Designing a minibinder against SarZ, substitution by substitution

The target was the HTH-type transcriptional regulator SarZ.

Target sequence: MNDKYIVHFMSKTKKKMIKFIQKELAENNLKEIDPSYGNILTALYESNKPLTMNEIVKKTSKDKSTITALVKKLLDLGYVKKFKSTEDNRVTFIVLTEKAEGIKETYTKISKNLNKTVYSGFSDSEKKVFLDLLKRINDNLNNI

Starting minibinder sequence: MSNKEINKAVDKLMDEHEEELKGLDVKGLRKMFKKFEKMVREKYPNEPLDSEKFEEASFQNFIKRDKEAEAKQ

Every structure and every effect on binding described here came from a model's prediction of the interface, and none was measured.

The first trial combined Lys27→Pro in the binder's second helix with Glu56→Lys in its third. Lys27 had rested against the target's Glu101, and Glu56 against its Phe83. The pair was predicted to be neutral, so the starting design remained the incumbent, the best design so far. Both new residues kept the same partners, and binder Lys64 reached target Glu87. These two contacts seemed to tolerate quite different side chains.

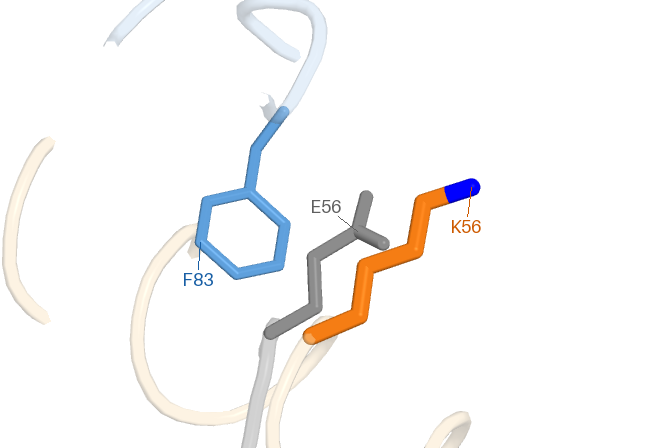
Glu56→Lys beside target Phe83, with the old side chain in gray, the new one in orange and the target in blue. Throughout, dashed lines are the polar contacts of just the one model drawn; only those that persist from model to model count as bonds in the text.

Trial 2 paired Lys27→Arg, next to target Glu101, with Glu55→Arg, at a third-helix residue that formed a salt bridge with target Lys81. The variant ranked far worse, and the model could not place it on the target with confidence. Putting a positive charge opposite Lys81 was a plausible cause, although neither substitution was tested alone.

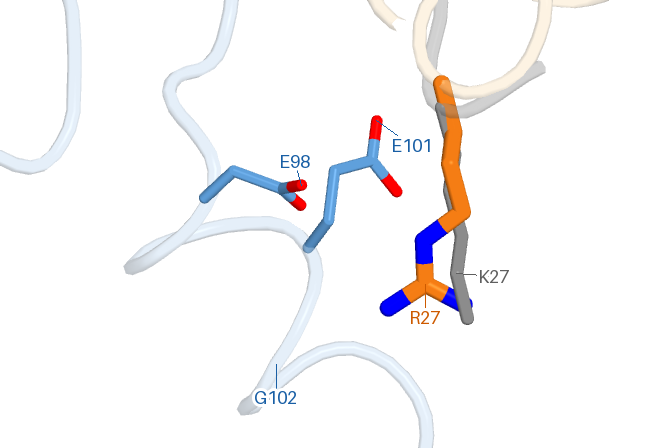
Lys27→Arg with target Glu98, Glu101 and Gly102.

In trial 3, Phe59→Trp and Ile63→Trp enlarged two residues one turn apart on the third helix. Both had touched the target's Pro50 and Phe83, with Phe59 also meeting its Val95 and Ile63 its Phe93. Predicted binding was far stronger, and this design became the incumbent. Trp59 kept the old contacts and added Phe93, while Trp63 lay against Pro50, Thr52 and Phe93. Elsewhere, binder Lys64 formed a salt bridge with target Glu87, binder Glu55 packed against target Lys81, and binder Val26 left target Val95. The broad indole rings probably covered this hydrophobic patch more fully, though the trial could not divide the credit between them.

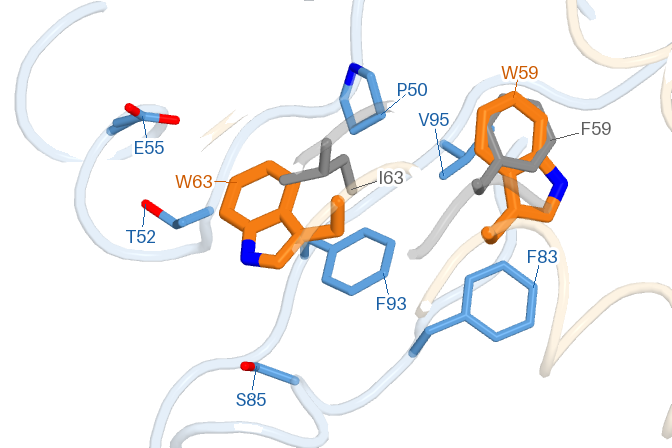
Phe59→Trp and Ile63→Trp among target residues including Pro50, Thr52, Phe83, Phe93 and Val95.

Trial 4 made Glu55→Asn and Glu56→Arg, replacing the binder's partners for target Lys81 and Phe83. This was predicted to be strongly deleterious, and no reliable bound arrangement emerged. As in trial 2, the acid facing Lys81 was gone, which suggested that the salt bridge mattered, but Arg56 could also have contributed.

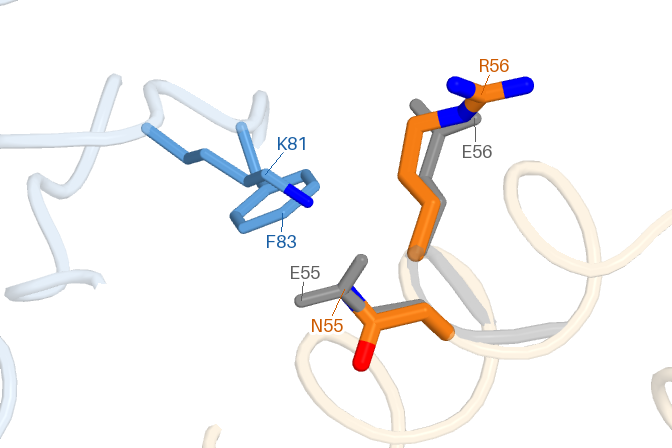
Glu55→Asn and Glu56→Arg overlaid on the earlier design's pose, near target Lys81 and Phe83.

Lys34→Leu and Gln60→Ile came together in trial 5. Lys34, on the second helix, had formed a salt bridge with target Glu98. Gln60, on the third, had hydrogen-bonded to the backbone of target Lys84 and touched Thr86. The design ranked far below the incumbent. Leu34 found no lasting partner, Ile60 leaned on target Phe93, and binder Trp63 exchanged target Pro50 for Val91. Hydrocarbon side chains can make neither of the original polar interactions, and either loss might have explained the drop.

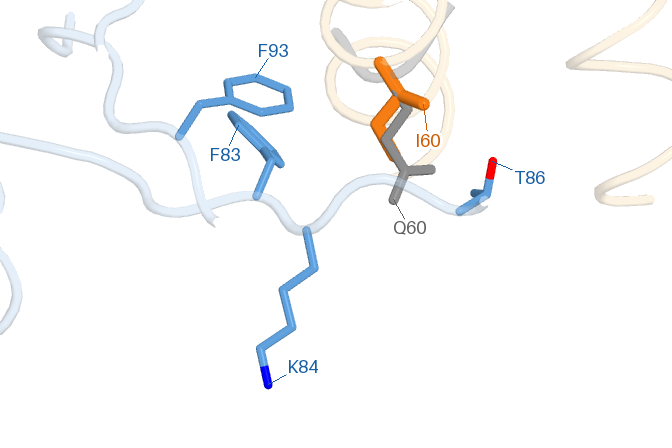
Gln60→Ile with target Phe83, Lys84, Thr86 and Phe93.

Trial 6 tested Phe62→Met alone, at a third-helix position that sat against target Pro50. It was predicted to diminish binding sharply. Met62 made no consistent contact, and the surrounding interface shifted. Binder Gln60 picked up new target contacts, Val26 lost its backbone hydrogen bond to target Asn48, and Glu55 lost its packing against target Lys81. Aromatic rings stack well on proline, and a flexible methionine probably could not supply the same flat face.

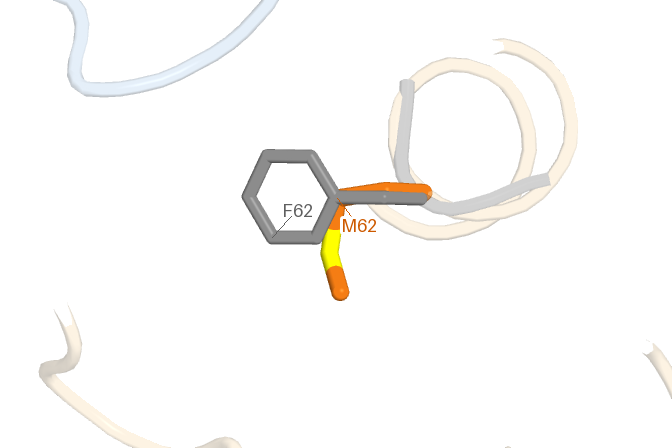
Phe62→Met, with the old binder laid onto the new pose.

Trial 7 joined Asp25→Asn, in a binder loop near target Asn48, with Glu56→Leu, beside target Phe83. Predicted binding was much weaker, and the binder's position became uncertain. The old contacts did not explain this, since leucine would ordinarily suit an aromatic neighbor.

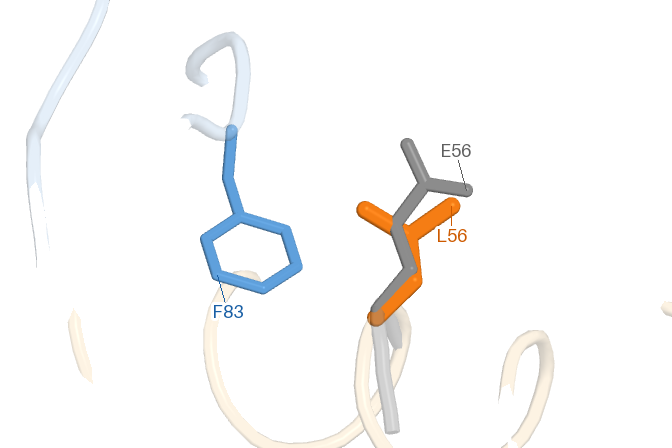
Glu56→Leu next to target Phe83.

In trial 8, the substitution was Arg30→Lys on the second helix. The arginine had hydrogen-bonded to the backbone of target Leu96 and lain along Thr97 and Glu98. Lysine ranked far worse and gave no dependable model of the complex. Positive charge alone was apparently insufficient here, perhaps because lysine lacks arginine's flat, hydrogen-bonding end group.

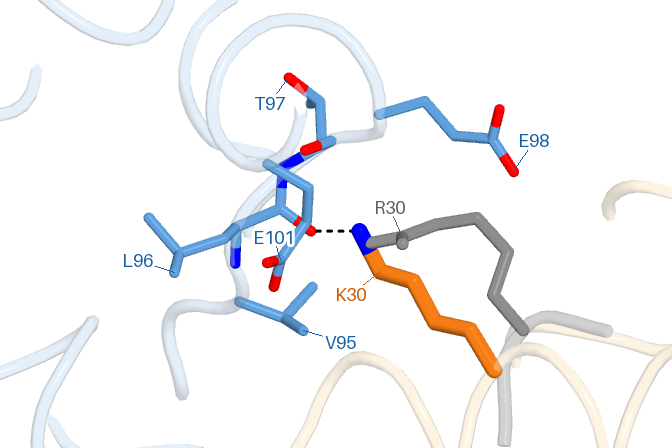
Arg30→Lys with target Val95, Leu96, Thr97, Glu98 and Glu101.

Trial 9 introduced Trp63→Tyr where the indole had covered target Pro50, Thr52 and Phe93. The change was predicted to be highly deleterious. Tyr63 kept Thr52 and Phe93 but not Pro50, while binder Gln60 gained contact with Phe93 and binder Glu55 lost its packing on target Lys81. One possible reason was that tyrosine's polar hydroxyl fitted poorly in this largely hydrophobic site.

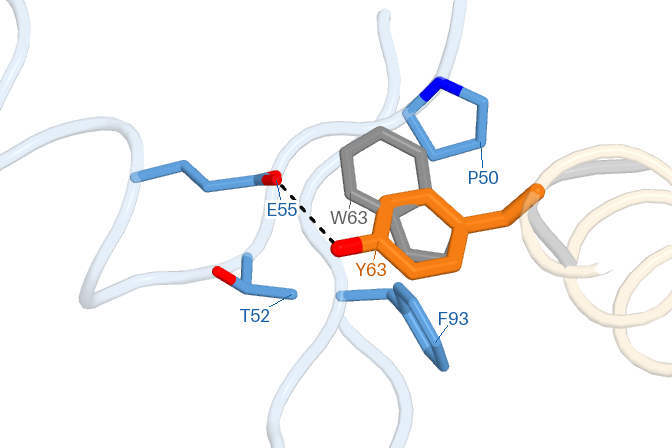
Trp63→Tyr near target Pro50, Thr52 and Phe93, with the old binder laid onto the new pose.

Trial 10 made Arg30→Trp, again replacing the arginine that ran along target Leu96, Thr97 and Glu98. The design ranked better and became the incumbent. Trp30 preserved the hydrogen bond to the Leu96 backbone and the contacts with Thr97 and Glu98, and it also reached target Val95. The gain came even though binder Val26 lost its backbone hydrogen bond to target Asn48. Like arginine and unlike lysine, tryptophan carries a hydrogen-bond donor on a flat group, and its extra hydrophobic surface probably suited Val95.

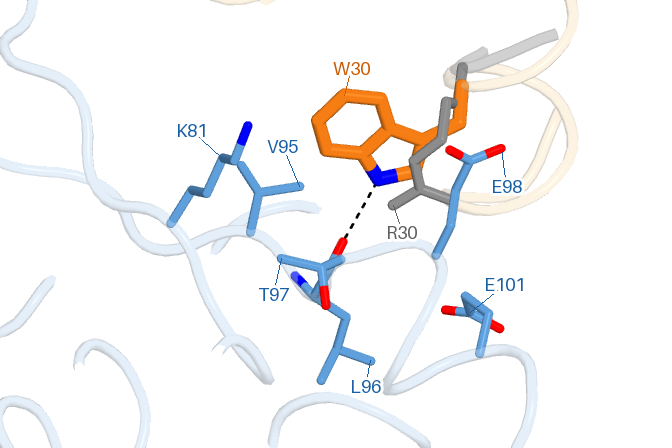
Arg30→Trp among target residues including Val95, Leu96, Thr97 and Glu98.

Trial 11 combined Lys34→Tyr with Gln60→Glu, changing the residues that engaged target Glu98 and the Lys84 backbone. Predicted binding fell steeply, with no trustworthy placement of the binder. Tyrosine cannot form lysine's salt bridge, and glutamate lacks glutamine's hydrogen-bond donor while bringing negative charge near target Glu87. Either substitution could have been responsible.

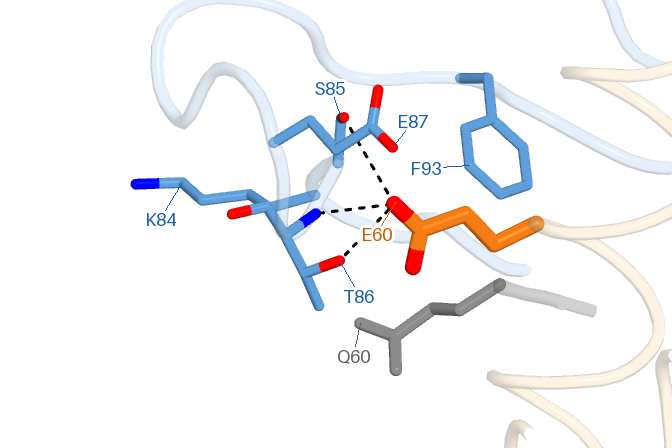
Gln60→Glu with target Lys84, Ser85, Thr86, Glu87 and Phe93.

Val26→Glu, in trial 12, changed a second-helix residue that nestled against target Lys49 and Leu96. It ranked far worse, and the model did not settle on a confident complex. The site probably favored a compact hydrophobic group, with the nearby lysine unable to repay the cost of partly burying a charge.

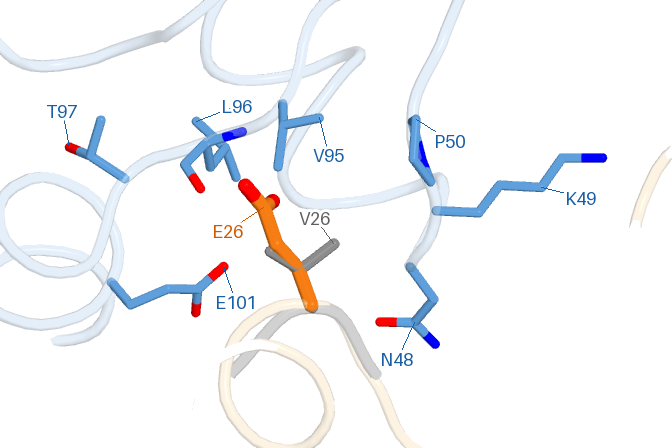
Val26→Glu overlaid on the earlier design's pose, with target residues including Asn48, Lys49, Leu96 and Glu101.

Trial 13 paired Lys34→Tyr with Trp59→Val. Lys34 had bridged to target Glu98, and Trp59 had spanned target Pro50, Phe83, Phe93 and Val95. Together they were predicted to diminish binding greatly, and the bound geometry was too uncertain to read. Valine was probably too small to fill the indole's place, but the loss of Lys34 made it impossible to blame position 59 alone.

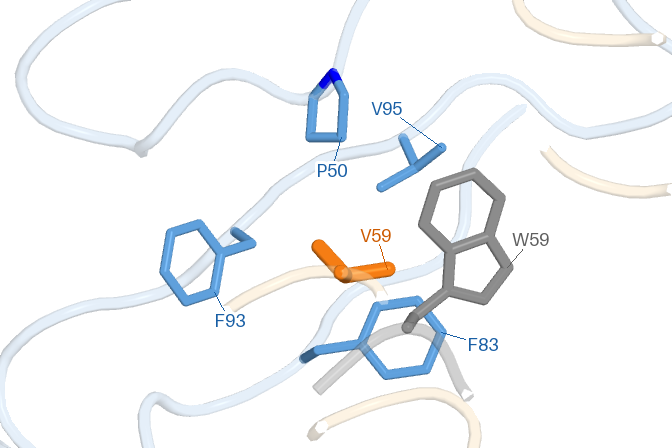
Trp59→Val with target Pro50, Phe83, Phe93 and Val95.

In trial 14, Phe62→Trp altered the binder ring resting on target Pro50. The substitution was predicted to boost binding and was carried forward into a new incumbent. Trp62 still touched only Pro50, so no new partner accounted for the gain. A broader ring over the proline was a reasonable inference, consistent with methionine ranking below phenylalanine and tryptophan above it.

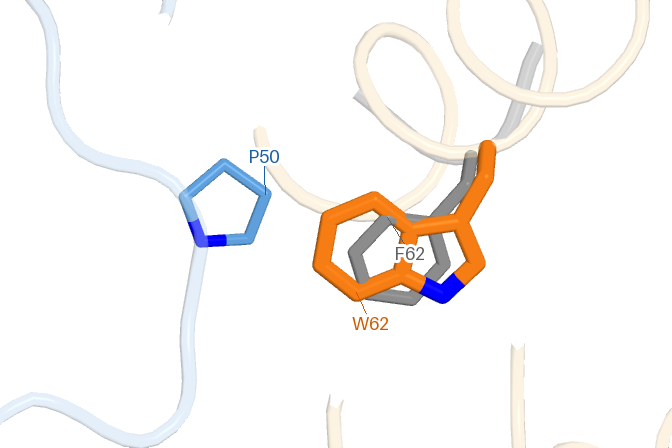
Phe62→Trp beside target Pro50.

Trial 15 tested Trp63→Leu at the position facing target Pro50, Thr52 and Phe93. Predicted binding was far weaker. Leu63 held on to Pro50 and Phe93 but traded Thr52 for Phe83. The second helix's contacts shifted too, with binder Val26 leaving target Leu96 and binder Trp30 leaving target Val95. A smaller, branched side chain seemed to seat the whole binder differently.

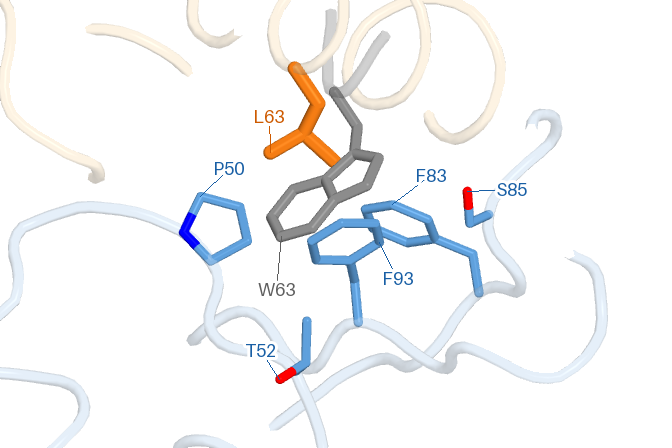
Trp63→Leu with target Pro50, Thr52, Phe83, Ser85 and Phe93.

Trial 16 made Asp25→Asn by itself, at the loop residue that now only grazed target Asn48. It ranked about level with the incumbent and was not kept. Asn25 settled against Asn48, binder Lys34 packed against target Glu98, and binder Trp63 reached target Ser85. The charge at position 25 seemed unimportant. That pointed toward Glu56→Leu as the problem in trial 7, although the incumbent had changed in between.

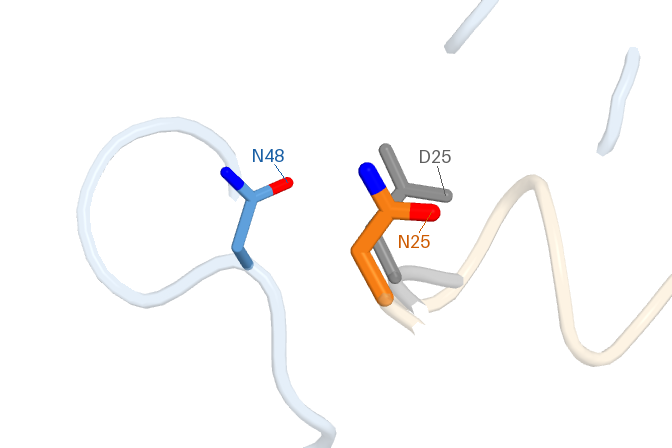
Asp25→Asn beside target Asn48.

In trial 17, Trp63→Ile put the starting residue back in place of the indole on target Pro50, Thr52 and Phe93. The reversion ranked far worse. Like leucine, isoleucine touched Phe83 instead of Thr52, and binder Trp30 again lost target Val95. Binder Trp59 also lost target Phe93. This isolated one half of trial 3 and indicated that Trp63 mattered in its own right, possibly in part by positioning the other tryptophans.

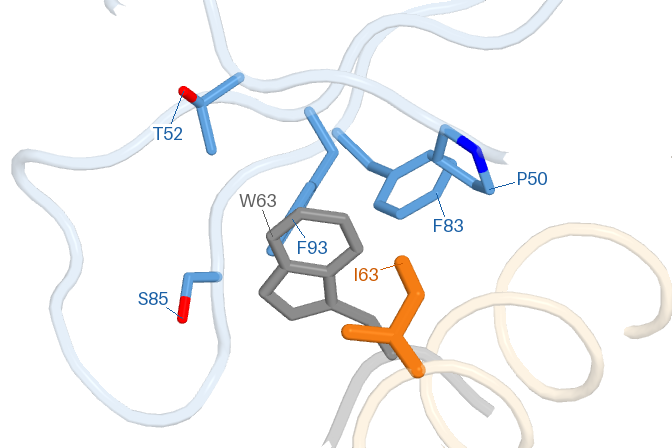
Trp63→Ile with target Pro50, Thr52, Phe83, Ser85 and Phe93.

Trial 18 placed Trp63→Phe against the same target residues, Pro50, Thr52 and Phe93. It was predicted to be neutral, and the incumbent kept its tryptophan. Phe63 gave up Pro50 but touched target Thr52, Ser85, Val91 and Phe93, while binder Lys67 formed a salt bridge with the target's own Glu55. The site thus appeared to prefer a hydrophobic aromatic ring. Because phenylalanine lost Pro50 without a net penalty, the hydroxyl remained the likelier explanation for tyrosine's result, though tyrosine had been tested in an earlier design.

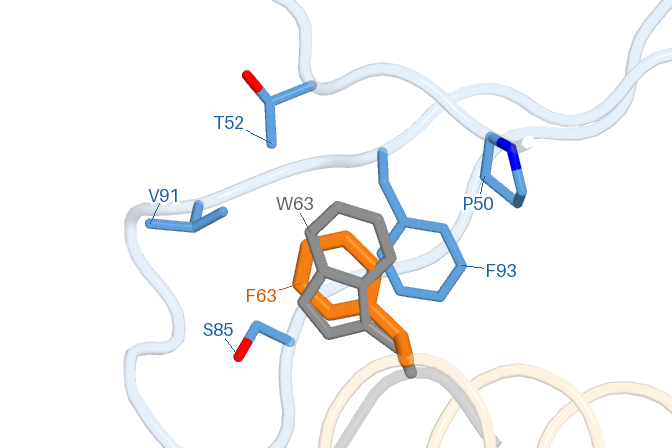
Trp63→Phe with target Pro50, Thr52, Ser85, Val91 and Phe93.

Trial 19 reversed a charge on the third helix with Asp66→Arg, where the aspartate had formed a salt bridge with target Lys49. Predicted binding was essentially unchanged, and the incumbent stood. Arg66 lay against Lys49 despite their like charges, and binder Lys34 added packing against target Glu98. The original salt bridge probably contributed little, as is common when water can screen a charged pair.

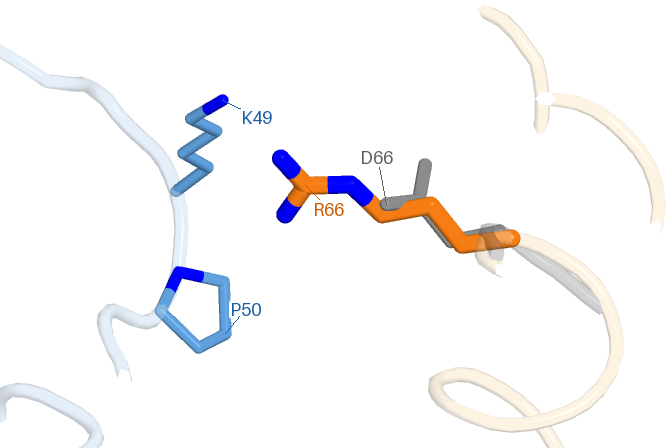
Asp66→Arg with target Lys49 and Pro50.

The best design overall came from trial 14 and carried Arg30→Trp, Phe59→Trp, Phe62→Trp and Ile63→Trp. It ranked far better than the start, and its interface was predicted with confidence.

Final sequence: MSNKEINKAVDKLMDEHEEELKGLDVKGLWKMFKKFEKMVREKYPNEPLDSEKFEEASWQNWWKRDKEAEAKQ

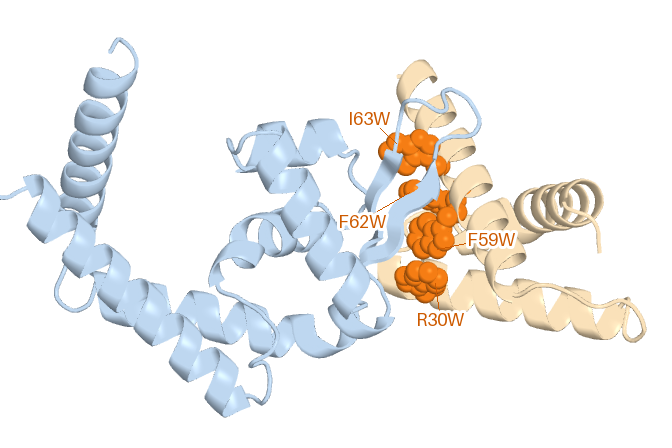
The final complex, with the target in pale blue, the binder in pale orange and the side chains that differ from the start as orange spheres.

Above all, the predictions favored broad aromatic rings on the third helix, covering the target patch formed by Pro50, Thr52, Phe83, Phe93 and Val95. Binder position 62 did best with tryptophan and poorly with methionine. Position 63 accepted tryptophan or phenylalanine, but not leucine, isoleucine or tyrosine. Tryptophan also appeared to suit position 59, although that position was never changed alone. On the second helix, the predictions favored a flat hydrogen-bond donor at position 30, facing the target's Leu96 backbone, with tryptophan above arginine and lysine far below. At position 26 they preferred hydrophobic valine to glutamate.

Around this core, the predictions supported keeping binder Lys34, Glu55 and Gln60, opposite target Glu98, Lys81 and the Lys84 backbone, and being wary of leucine or arginine at position 56, though all of that evidence came from paired substitutions. Binder positions 25, 27 and 66 looked more forgiving. The changes to avoid, by these predictions, were replacing the central rings with aliphatic side chains, adding a charge at position 26 and stripping away the polar partners that flanked the aromatic core.